Minibinder variants against a PRC-barrel domain-containing protein

Target, a PRC-barrel domain-containing protein from Pseudomonadota (possibly a single domain of it): MIDINSNIYDTGPGNNDHKGPGPELMGARTLTGDNVVNHADEYLGEVKEIMLDMQAGRIAYVVVAHGGLLGIGEKLFAIPWTALTLDTVNKRFILNIEKSHFDNAPGFDPEQWPDMADEIWVDSVHAHYGTKT

Starting minibinder, 91 residues: SIEIEDFSPEDRPLLEELERVLERGDPVRFASEIREIMEEAERLGDNFVANAARYFIDNADDIIDTASPLFRAMLEAFKENLRLVLAALAQ

A model of the two together, with the target as the first chain:
């Protein structure tokens, strides 16, 4: 069982600057637009959509957009929630992979979303990020 | 480097906003602010889009070597995307 709360990064004593229900709870709209970076501070994109597993009541994927100014060159990447760490201090997500590995990720066009219920697609995404379903 | 005075006066409000975003260099807000500026340019017309893209690319080149690693990576990513935008506008 993957503990979704383990994805929340709020460890500082004296951190009194959050405005919501606390570091273990976040509004979904607050997360949209947050930058996604890796541990080397390389920019990967920003959160465009959060995909919910409505049966489990969990976040399944975060859809990250890279590029796409004026609808040109936008690529979307579905990243398993458990591959991400939320940095509430710097208001960003951290994905612990190399930039080149992200560049080889199975991305998709905004107008051609994959069938996210397809087990083959699900398995391929989790394999790419080294996560378990 | 390209200055705002090098463009037509009607470009000024848009380019001044772009200048402010580049000068602040705030990684938290940068992506959303650039998207908003380019969307406003699109509403104004293709010439505004092209001028905003040229201004961004030139001024990013002036600051990229002294930018923090994250801001540099963002500058490079948006420069690349705006080159695609300029190529798409070419007829």
């Amino acid at each position: 069982m993957i503990d979704i709360n383990s994805n929340i990064y709020d460890t500082g004593p004296g951190n009194n600057d959050h405005k919501g229900p606390g570091p273990e709870l976040m509004g979904a709209r607050t997360l949209t637009g947050d930058n996604v970076v890796n541990h080397a501070d390389e920019y990967l994109g920003e959160v465009k959509e959060i995909m919910l597993d409505m049966q489990a009541g969990r976040i399944a994927y975060v859809v990250v957009a890279h590029g796409g100014l004026l609808g040109i060159g936008e690529k979307l990447f579905a990243i398993p929630w458990t591959a991400l760490t939320l940095d509430t201090v710097n208001k960003r997500f951290i994905l612990n992979i190399e930039k080149s590995h992200f560049d080889n990720a199975p991305g998709f066009d905004p107008e051609q979303w994959p069938d996210m219920a397809d087990e083959i697609w699900v398995d391929s995404v989790h394999a790419h990020y080294g996560t378990k379903t | 480097s390209i200055e705002i005075e090098d463009f037509s006066p009607e470009d000024r409000p848009l380019l001044e906003e772009l200048e402010r975003v580049l000068e602040r260099g705030d990684p938290v807000r940068f992506a959303s602010e650039i998207r908003e500026i380019m969307e406003e340019a699109e509403r104004l017309g293709d010439n505004f889009v092209a001028n905003a893209a040229r201004y961004f690319i030139d001024n990013a080149d002036d600051i990229i070597d002294t930018a923090s690693p994250l801001f540099r990576a963002m500058l490079e990513a948006f420069k690349e995307n705006l080159r695609l935008v300029l190529a798409a506008l070419a007829q």

The site had two parts. One surrounded target Tyr43 and included Asn35, Val37, Asp41 and Glu46. The other was a glycine-rich target loop, from Gly67 to Ile72, carrying the hydrophobic Leu69 and Leu70. Binder helix 4 spanned both, while helix 2 reached target Glu46 and the loop leucines. All structures and binding changes described here came from computation, and none was measured. Each candidate was made from, and compared with, the best design up to that point, called the parent sequence.

Candidate 1 carried R35N/E39W in helix 2. Binder Arg35 had formed a salt bridge with target Glu46, hydrogen-bonded to the Gly67 backbone and leaned on Leu69, while binder Glu39 only grazed target Leu70. Computed against the parent sequence, the pair was strongly negative for binding. No reliable bound structure emerged. Loss of the charge pair was a plausible cause, but the bulky tryptophan could have contributed.

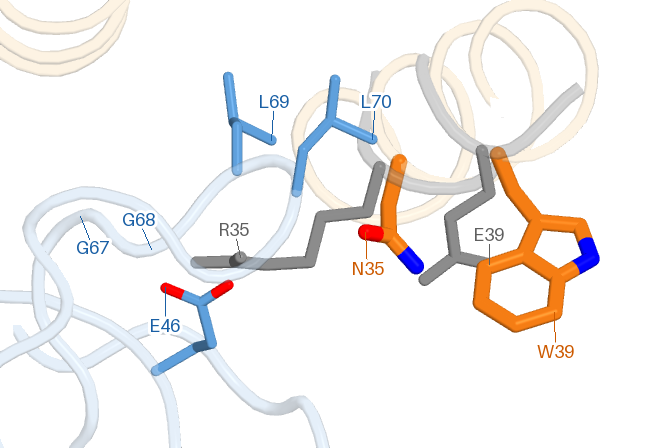
R35N/E39W laid onto the parent sequence's pose, with old side chains gray, new ones orange, and target Glu46 and Gly67 to Leu70 blue. Here and below, any dashes link polar atoms that lie close in one sampled model; the description keeps to bonds found in a majority of the models.

Candidate 2, P27T/R35Y, replaced the same arginine along with binder Pro27, a loop residue whose backbone bonded to target Asn35. The predicted complex was much looser than with the parent sequence. The binder's placement was again uncertain. Tyrosine cannot supply a positive charge to target Glu46, and removing proline may have loosened the loop; either could have mattered.

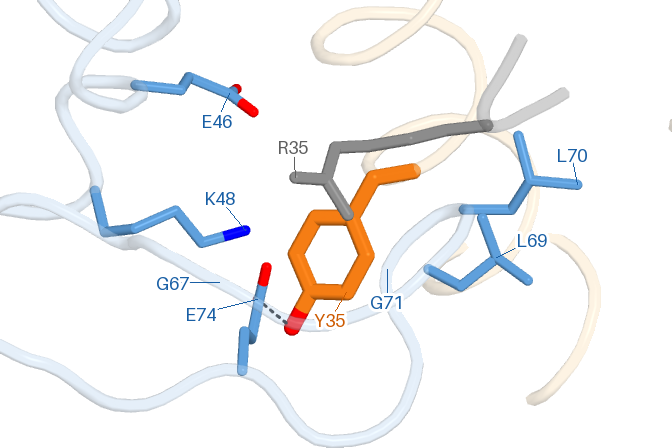
R35Y near target Glu46, Lys48, Gly67, Leu69 and Leu70.

Candidate 3 combined N51E/N81E. Binder Asn51, in helix 3, had no lasting target contact, whereas Asn81, in helix 4, lay against target Gly67 and Leu69 and bonded to the backbones of Leu69 and Ile72. According to the prediction, this variant bound far worse than the parent sequence. It could not be positioned with confidence. Glutamate lacks asparagine's side-chain hydrogen-bond donor and probably suited the target's uncharged loop poorly, although the swaps were not separated.

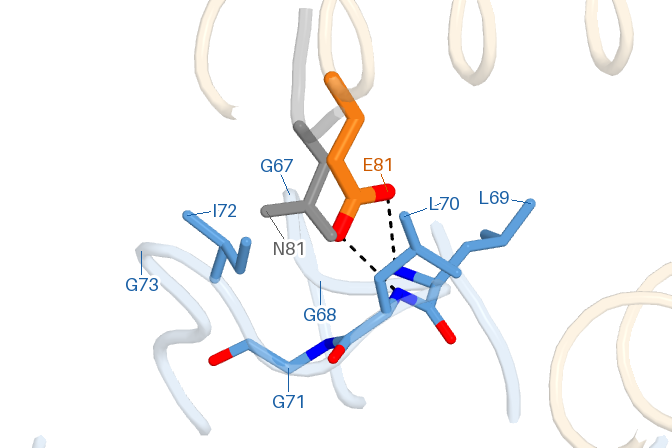
N81E beside the target loop from Gly67 to Gly73.

Candidate 4 introduced N59R/A77Y. Binder Asn59, in helix 3, made no steady contact, and Ala77, in helix 4, rested on target Tyr43. With both swaps, predicted affinity rose sharply, and this became the parent sequence. Binder Tyr77 lay against target Tyr43 and Gly67 and hydrogen-bonded to the Gly67 backbone. Binder Ile34 and Arg35 let go of target Leu69, and the arginine also lost its bond to target Gly67. A ring bridging both parts of the site offered a likely explanation, since binder Arg59 found no steady partner, but neither swap was tested alone.

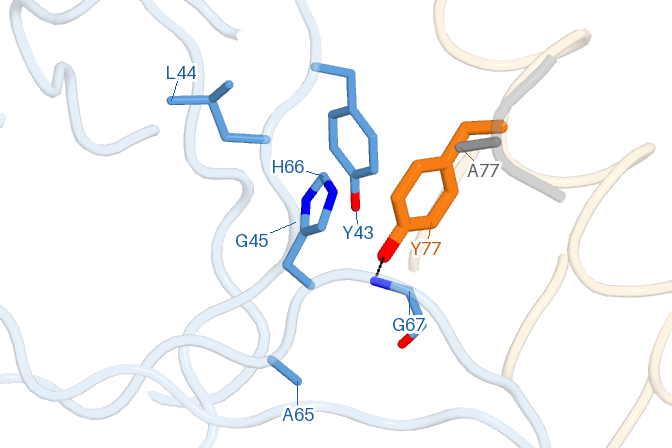
A77Y among target Tyr43, Gly45, His66 and Gly67.

Candidate 5 made the loop swap V28W. Binder Val28 had touched target Asn90 and Lys91 and bonded through its backbone to Asn35. The computed comparison with the parent sequence was negative for binding. Of those partners, tryptophan kept only target Asn90, suggesting that the large ring pushed the binder loop out of its hydrogen-bonding position.

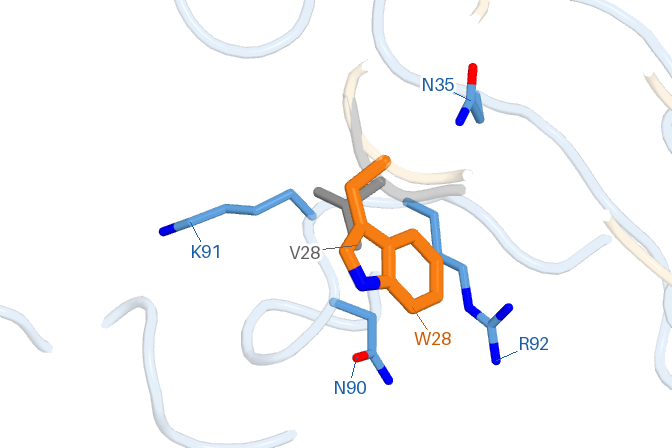
V28W with target Asn35, Asn90, Lys91 and Arg92.

Candidate 6 carried E39H, at the helix 2 glutamate that only brushed target Leu70. The modelled complex was tighter than with the parent sequence, and the swap was kept. Binder His39 settled against target Leu70, and binder Val85 picked up contact with target Ile72. A mostly neutral ring was presumably a better neighbour for leucine than a carboxylate.

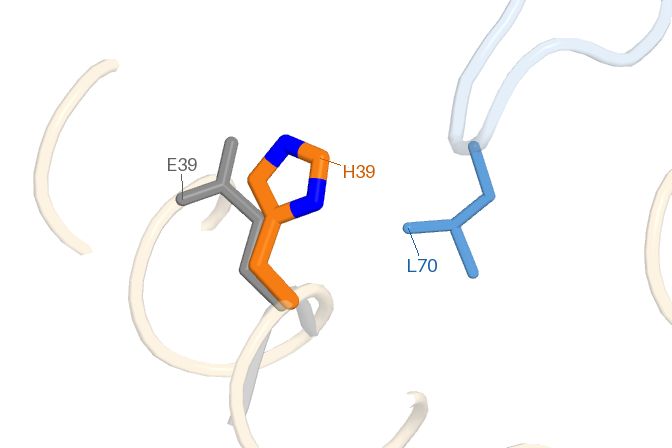
E39H next to target Leu70.

Candidate 7 placed L70M in helix 4, where binder Leu70 had rested on target Val37 and Asp41. The variant was predicted to bind about as well as the parent sequence, which stayed in place. Methionine touched the same residues, as might be expected of a flexible, nonpolar side chain of similar size.

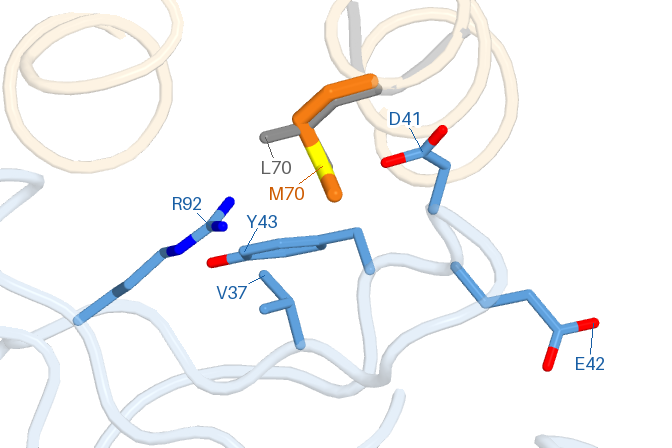
L70M near target Val37, Asp41, Tyr43 and Arg92.

Candidate 8 was N81T. By then, binder Asn81 lay along target Gly67 and Gly68 and bonded to the Gly68 backbone. With threonine there, expected affinity fell. The new side chain touched target Gly68 and Leu69 but made no hydrogen bond, probably because it was too short. Other contacts shifted in both directions, with binder Met38 and Phe78, for example, leaving the target's loop leucines and binder Arg35 reaching one of them.

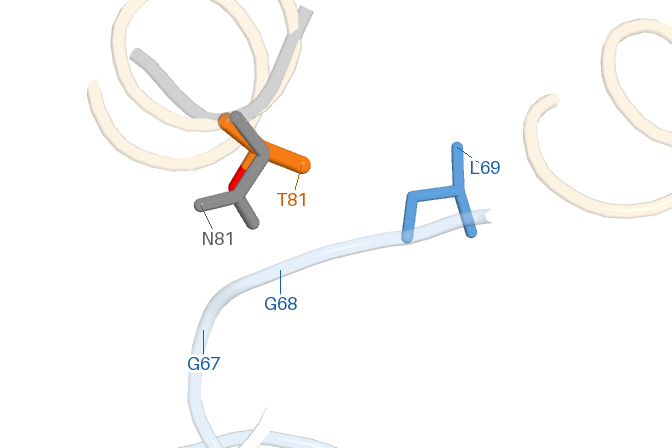
N81T against target Gly67, Gly68 and Leu69.

Candidate 9, L70F, returned to the binder leucine that touched target Val37 and Asp41. Relative to the parent sequence, the computed effect on binding was strongly negative. Phenylalanine kept both contacts and added target Tyr43, but binder Val28 lost its backbone bond to target Asn35. The rigid ring may have crowded this corner, though the contacts alone did not explain so large a drop.

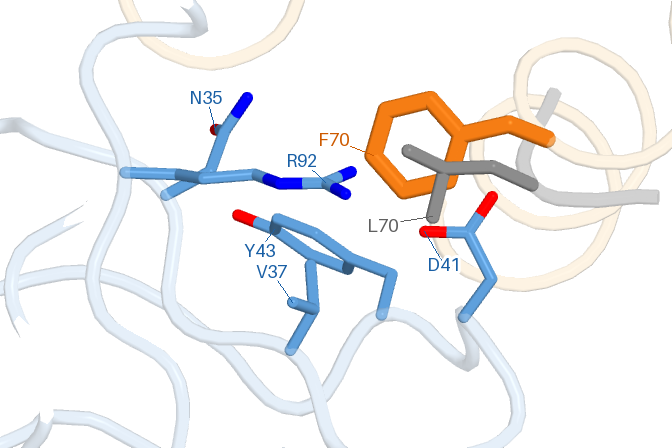
L70F with target Asn35, Val37, Asp41, Tyr43 and Arg92.

Candidate 10 made A73S in helix 4, where binder Ala73 had only skimmed target Asp41, Glu42 and Tyr43. The complex was predicted to be tighter than with the parent sequence, and the swap was carried forward. Binder Ser73 met target Glu42 and hydrogen-bonded to the Tyr43 backbone, while binder Leu70 gained contact with that tyrosine. The hydroxyl apparently satisfied a nearby backbone group while adding little bulk.

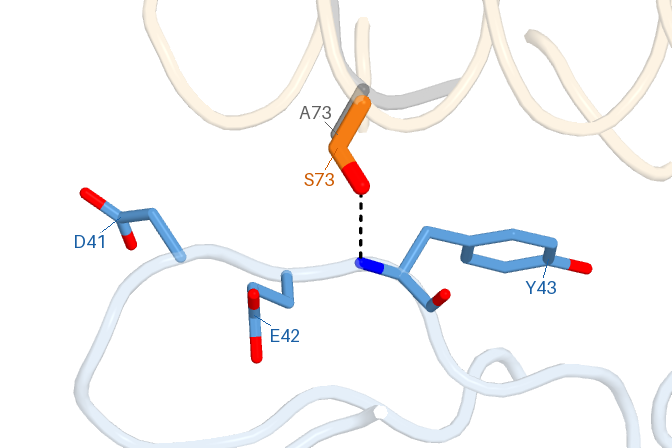
A73S beside target Asp41, Glu42 and Tyr43.

Candidate 11 paired P27A/N47D. Binder Pro27 had bonded through its backbone to target Asn35, and binder Asn47, in helix 3, had no persistent partner. According to the prediction, binding hardly differed from that of the parent sequence, and neither swap was kept. Alanine preserved the bond, which evidently did not require proline, and aspartate made no steady contact.

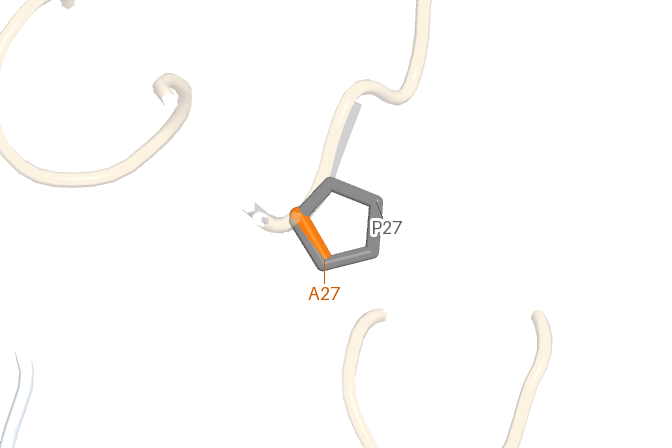
P27A, with no target residue close enough to be drawn.

Candidate 12 carried M38F in helix 2, where binder Met38 had covered target Leu69 and Leu70. Predicted affinity held steady, so methionine stayed. Phenylalanine met the same leucines, suggesting that nonpolar surface mattered more here than exact shape.

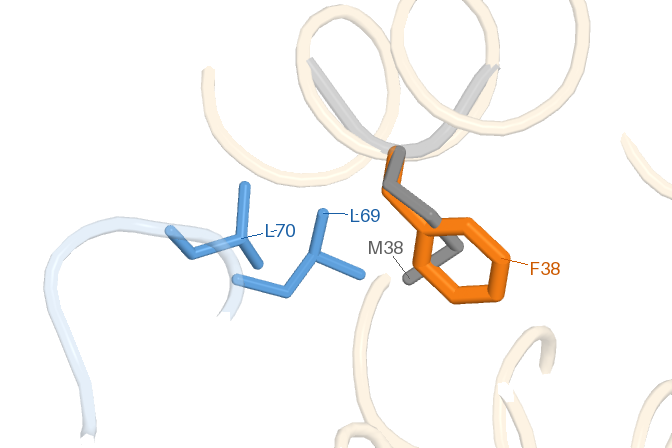
M38F facing target Leu69 and Leu70.

Candidate 13 was Y77E. Binder Tyr77 had lain across target Tyr43, Gly45 and Gly67, bonding to the Gly67 backbone. Computed against the parent sequence, the swap was negative for binding. Glutamate retained that bond and the contact with target Tyr43, and added a salt bridge to target Lys99. However, it no longer covered the glycines, and binder Val28 lost its backbone bond. The new charge pair seemingly could not replace a flat ring lying over glycines.

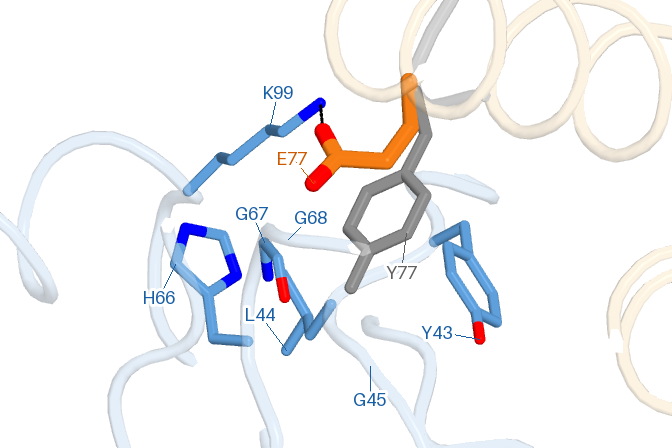
Y77E with target Tyr43, Gly45, Gly67 and Lys99.

Candidate 14, M38I/Y77A, changed both the binder methionine on the target's loop leucines and the binder tyrosine spanning target Tyr43, Gly45 and Gly67. The modelled complex was looser than with the parent sequence. Isoleucine kept both leucine contacts, but alanine reached only target Tyr43, and binder Phe78 and Val85 lost target Leu69 and Ile72, respectively. The missing ring was the likelier cause, although a cost from isoleucine could not be excluded.

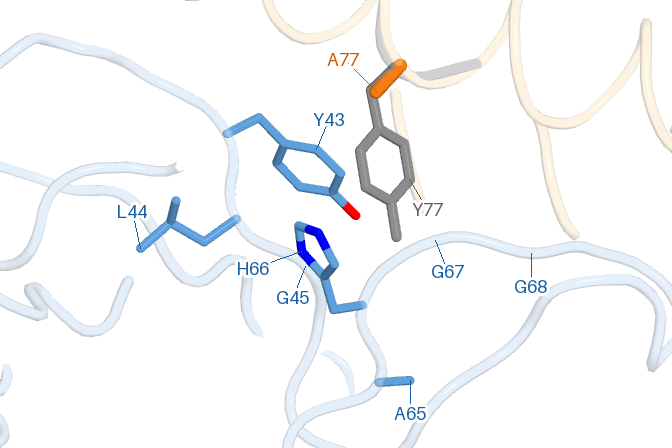
Y77A near target Tyr43, Gly45, His66 and Gly67.

Candidate 15, S32E/Y77E, replaced that same bridging tyrosine along with binder Ser32, a helix 2 residue without a stable contact. The variant was predicted to bind worse than the parent sequence. Binder Glu32 found no partner, while Glu77 again paired with target Lys99 and stopped covering the glycines. The binder Val28 bond survived this time, which pointed further to the lost ring.

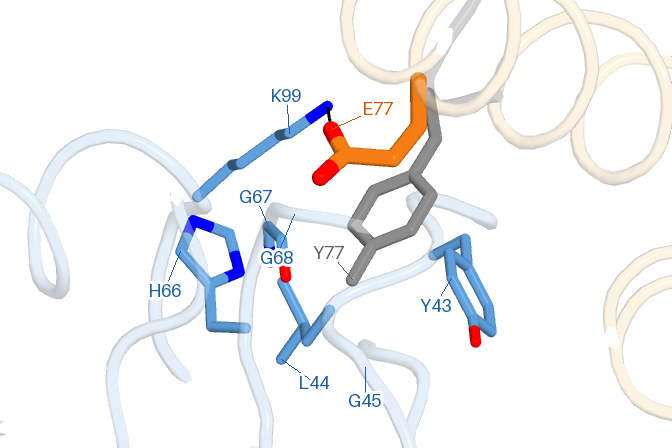
Y77E, in the S32E/Y77E variant, among target Tyr43, Gly45, Gly67 and Lys99.

Candidate 16 put A31Q in helix 2, where binder Ala31 had sat against target Tyr43. With glutamine in place, computed affinity fell. It kept that contact and added hydrogen bonds to target Glu46 and the Gly33 backbone. Meanwhile, binder Arg35 lost a hydrogen bond to target Tyr43, and binder Val28 lost its bond to target Asn35. The longer side chain probably displaced better interactions than it made.

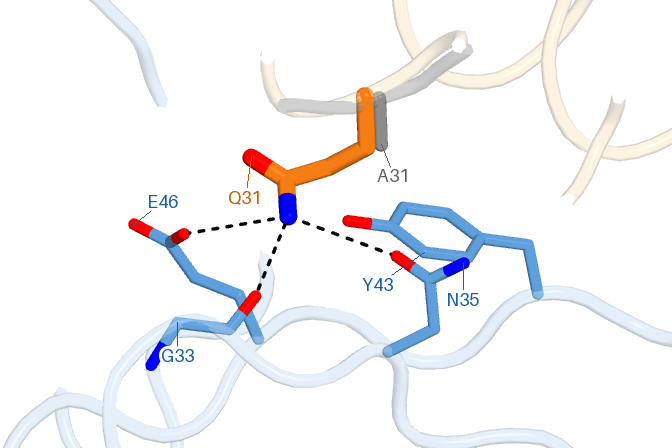
A31Q with target Gly33, Asn35, Tyr43 and Glu46.

Candidate 17 repeated L70F, now with binder Ser73 present and binder Leu70 touching target Val37, Asp41 and Tyr43. Against this parent sequence, the computed result was negative for binding. Phenylalanine had the same partners, so the contacts gave no explanation, though a poorly fitting ring would account for both tests.

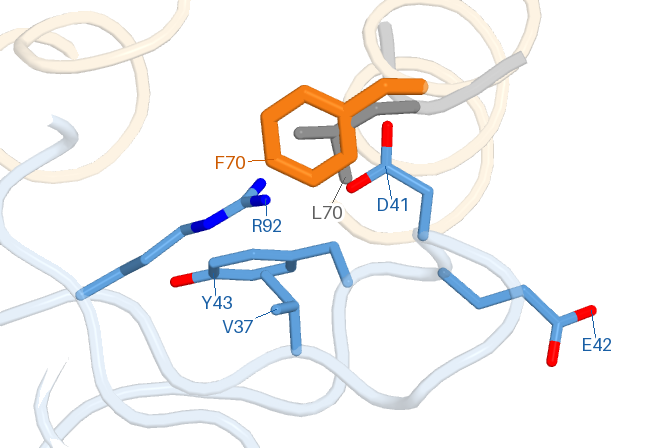
L70F beside target Val37, Asp41, Glu42, Tyr43 and Arg92.

Candidate 18 was R35P. Binder Arg35 had lain against target Glu46, forming a salt bridge, and hydrogen-bonded to target Tyr43. The predicted complex was looser than with the parent sequence. Proline touched only target Leu69, and the backbone bond from binder Val28 disappeared. As with asparagine and tyrosine, the missing positive charge probably mattered, and proline may also have distorted helix 2.

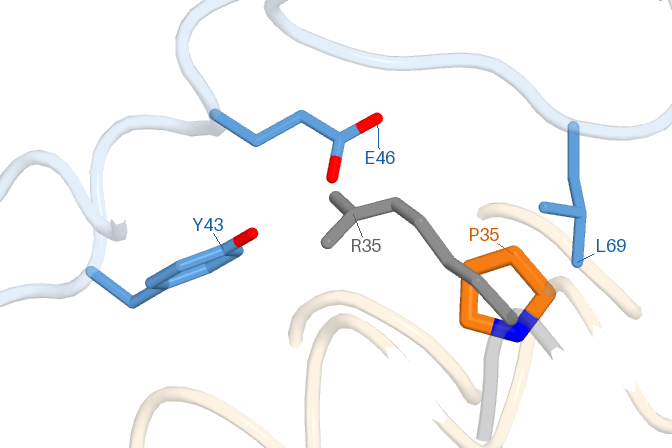
R35P near target Tyr43, Glu46 and Leu69.

Candidate 19 combined L70E/S73A. Binder Leu70 had rested on target Val37, Asp41 and Tyr43, while binder Ser73 touched target Glu42 and bonded to the Tyr43 backbone. According to the prediction, the variant bound far worse than the parent sequence. Glutamate traded the leucine's contacts for a salt bridge to target Arg92, alanine kept only the contact with target Glu42, and binder Val28 lost its backbone bond. Lost packing and lost hydrogen bonds probably both contributed, in unknown shares.

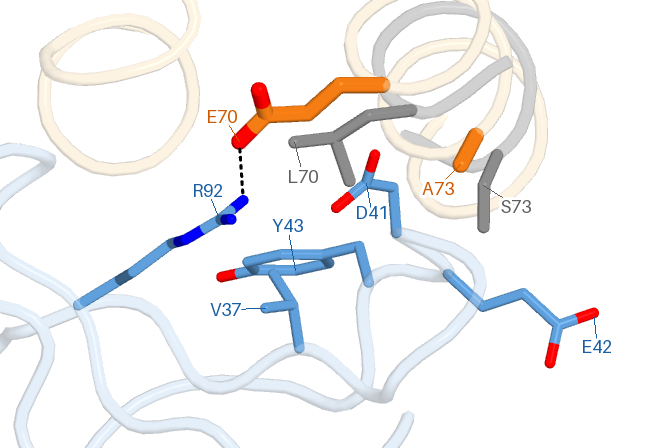
L70E/S73A with target Val37, Asp41, Glu42, Tyr43 and Arg92.

The best design was candidate 10, carrying E39H/N59R/A73S/A77Y. It had a confidently modelled interface and was predicted to bind far better than the start.

Final sequence: SIEIEDFSPEDRPLLEELERVLERGDPVRFASEIREIMHEAERLGDNFVANAARYFIDRADDIIDTASPLFRSMLEYFKENLRLVLAALAQ

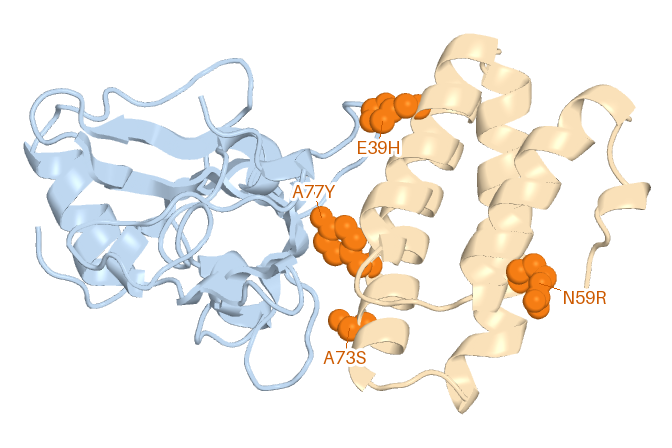
The whole final complex, with the target pale blue, the binder pale orange and the E39H/N59R/A73S/A77Y side chains as orange spheres.

The predictions favored a binder whose helix 4 joined both parts of the site. That meant leucine or methionine at binder position 70 against target Val37, a small hydroxyl at 73 for the target Tyr43 backbone, tyrosine at 77 over target Tyr43 and the nearby glycines, and asparagine at 81 for the target loop's backbone. On helix 2, they favored a small residue at 31, arginine at 35 facing target Glu46, methionine or phenylalanine at 38, and histidine over glutamate at 39. Binder Phe78, Leu82 and Val85 gave target Leu69 nonpolar cover but were never varied.

The predictions disfavored extra bulk at binder positions 28 and 31, phenylalanine at 70, threonine at 81 and the loss of Arg35. Candidates that exchanged close packing at 70 or 77 for a glutamate salt bridge were also predicted to bind more weakly.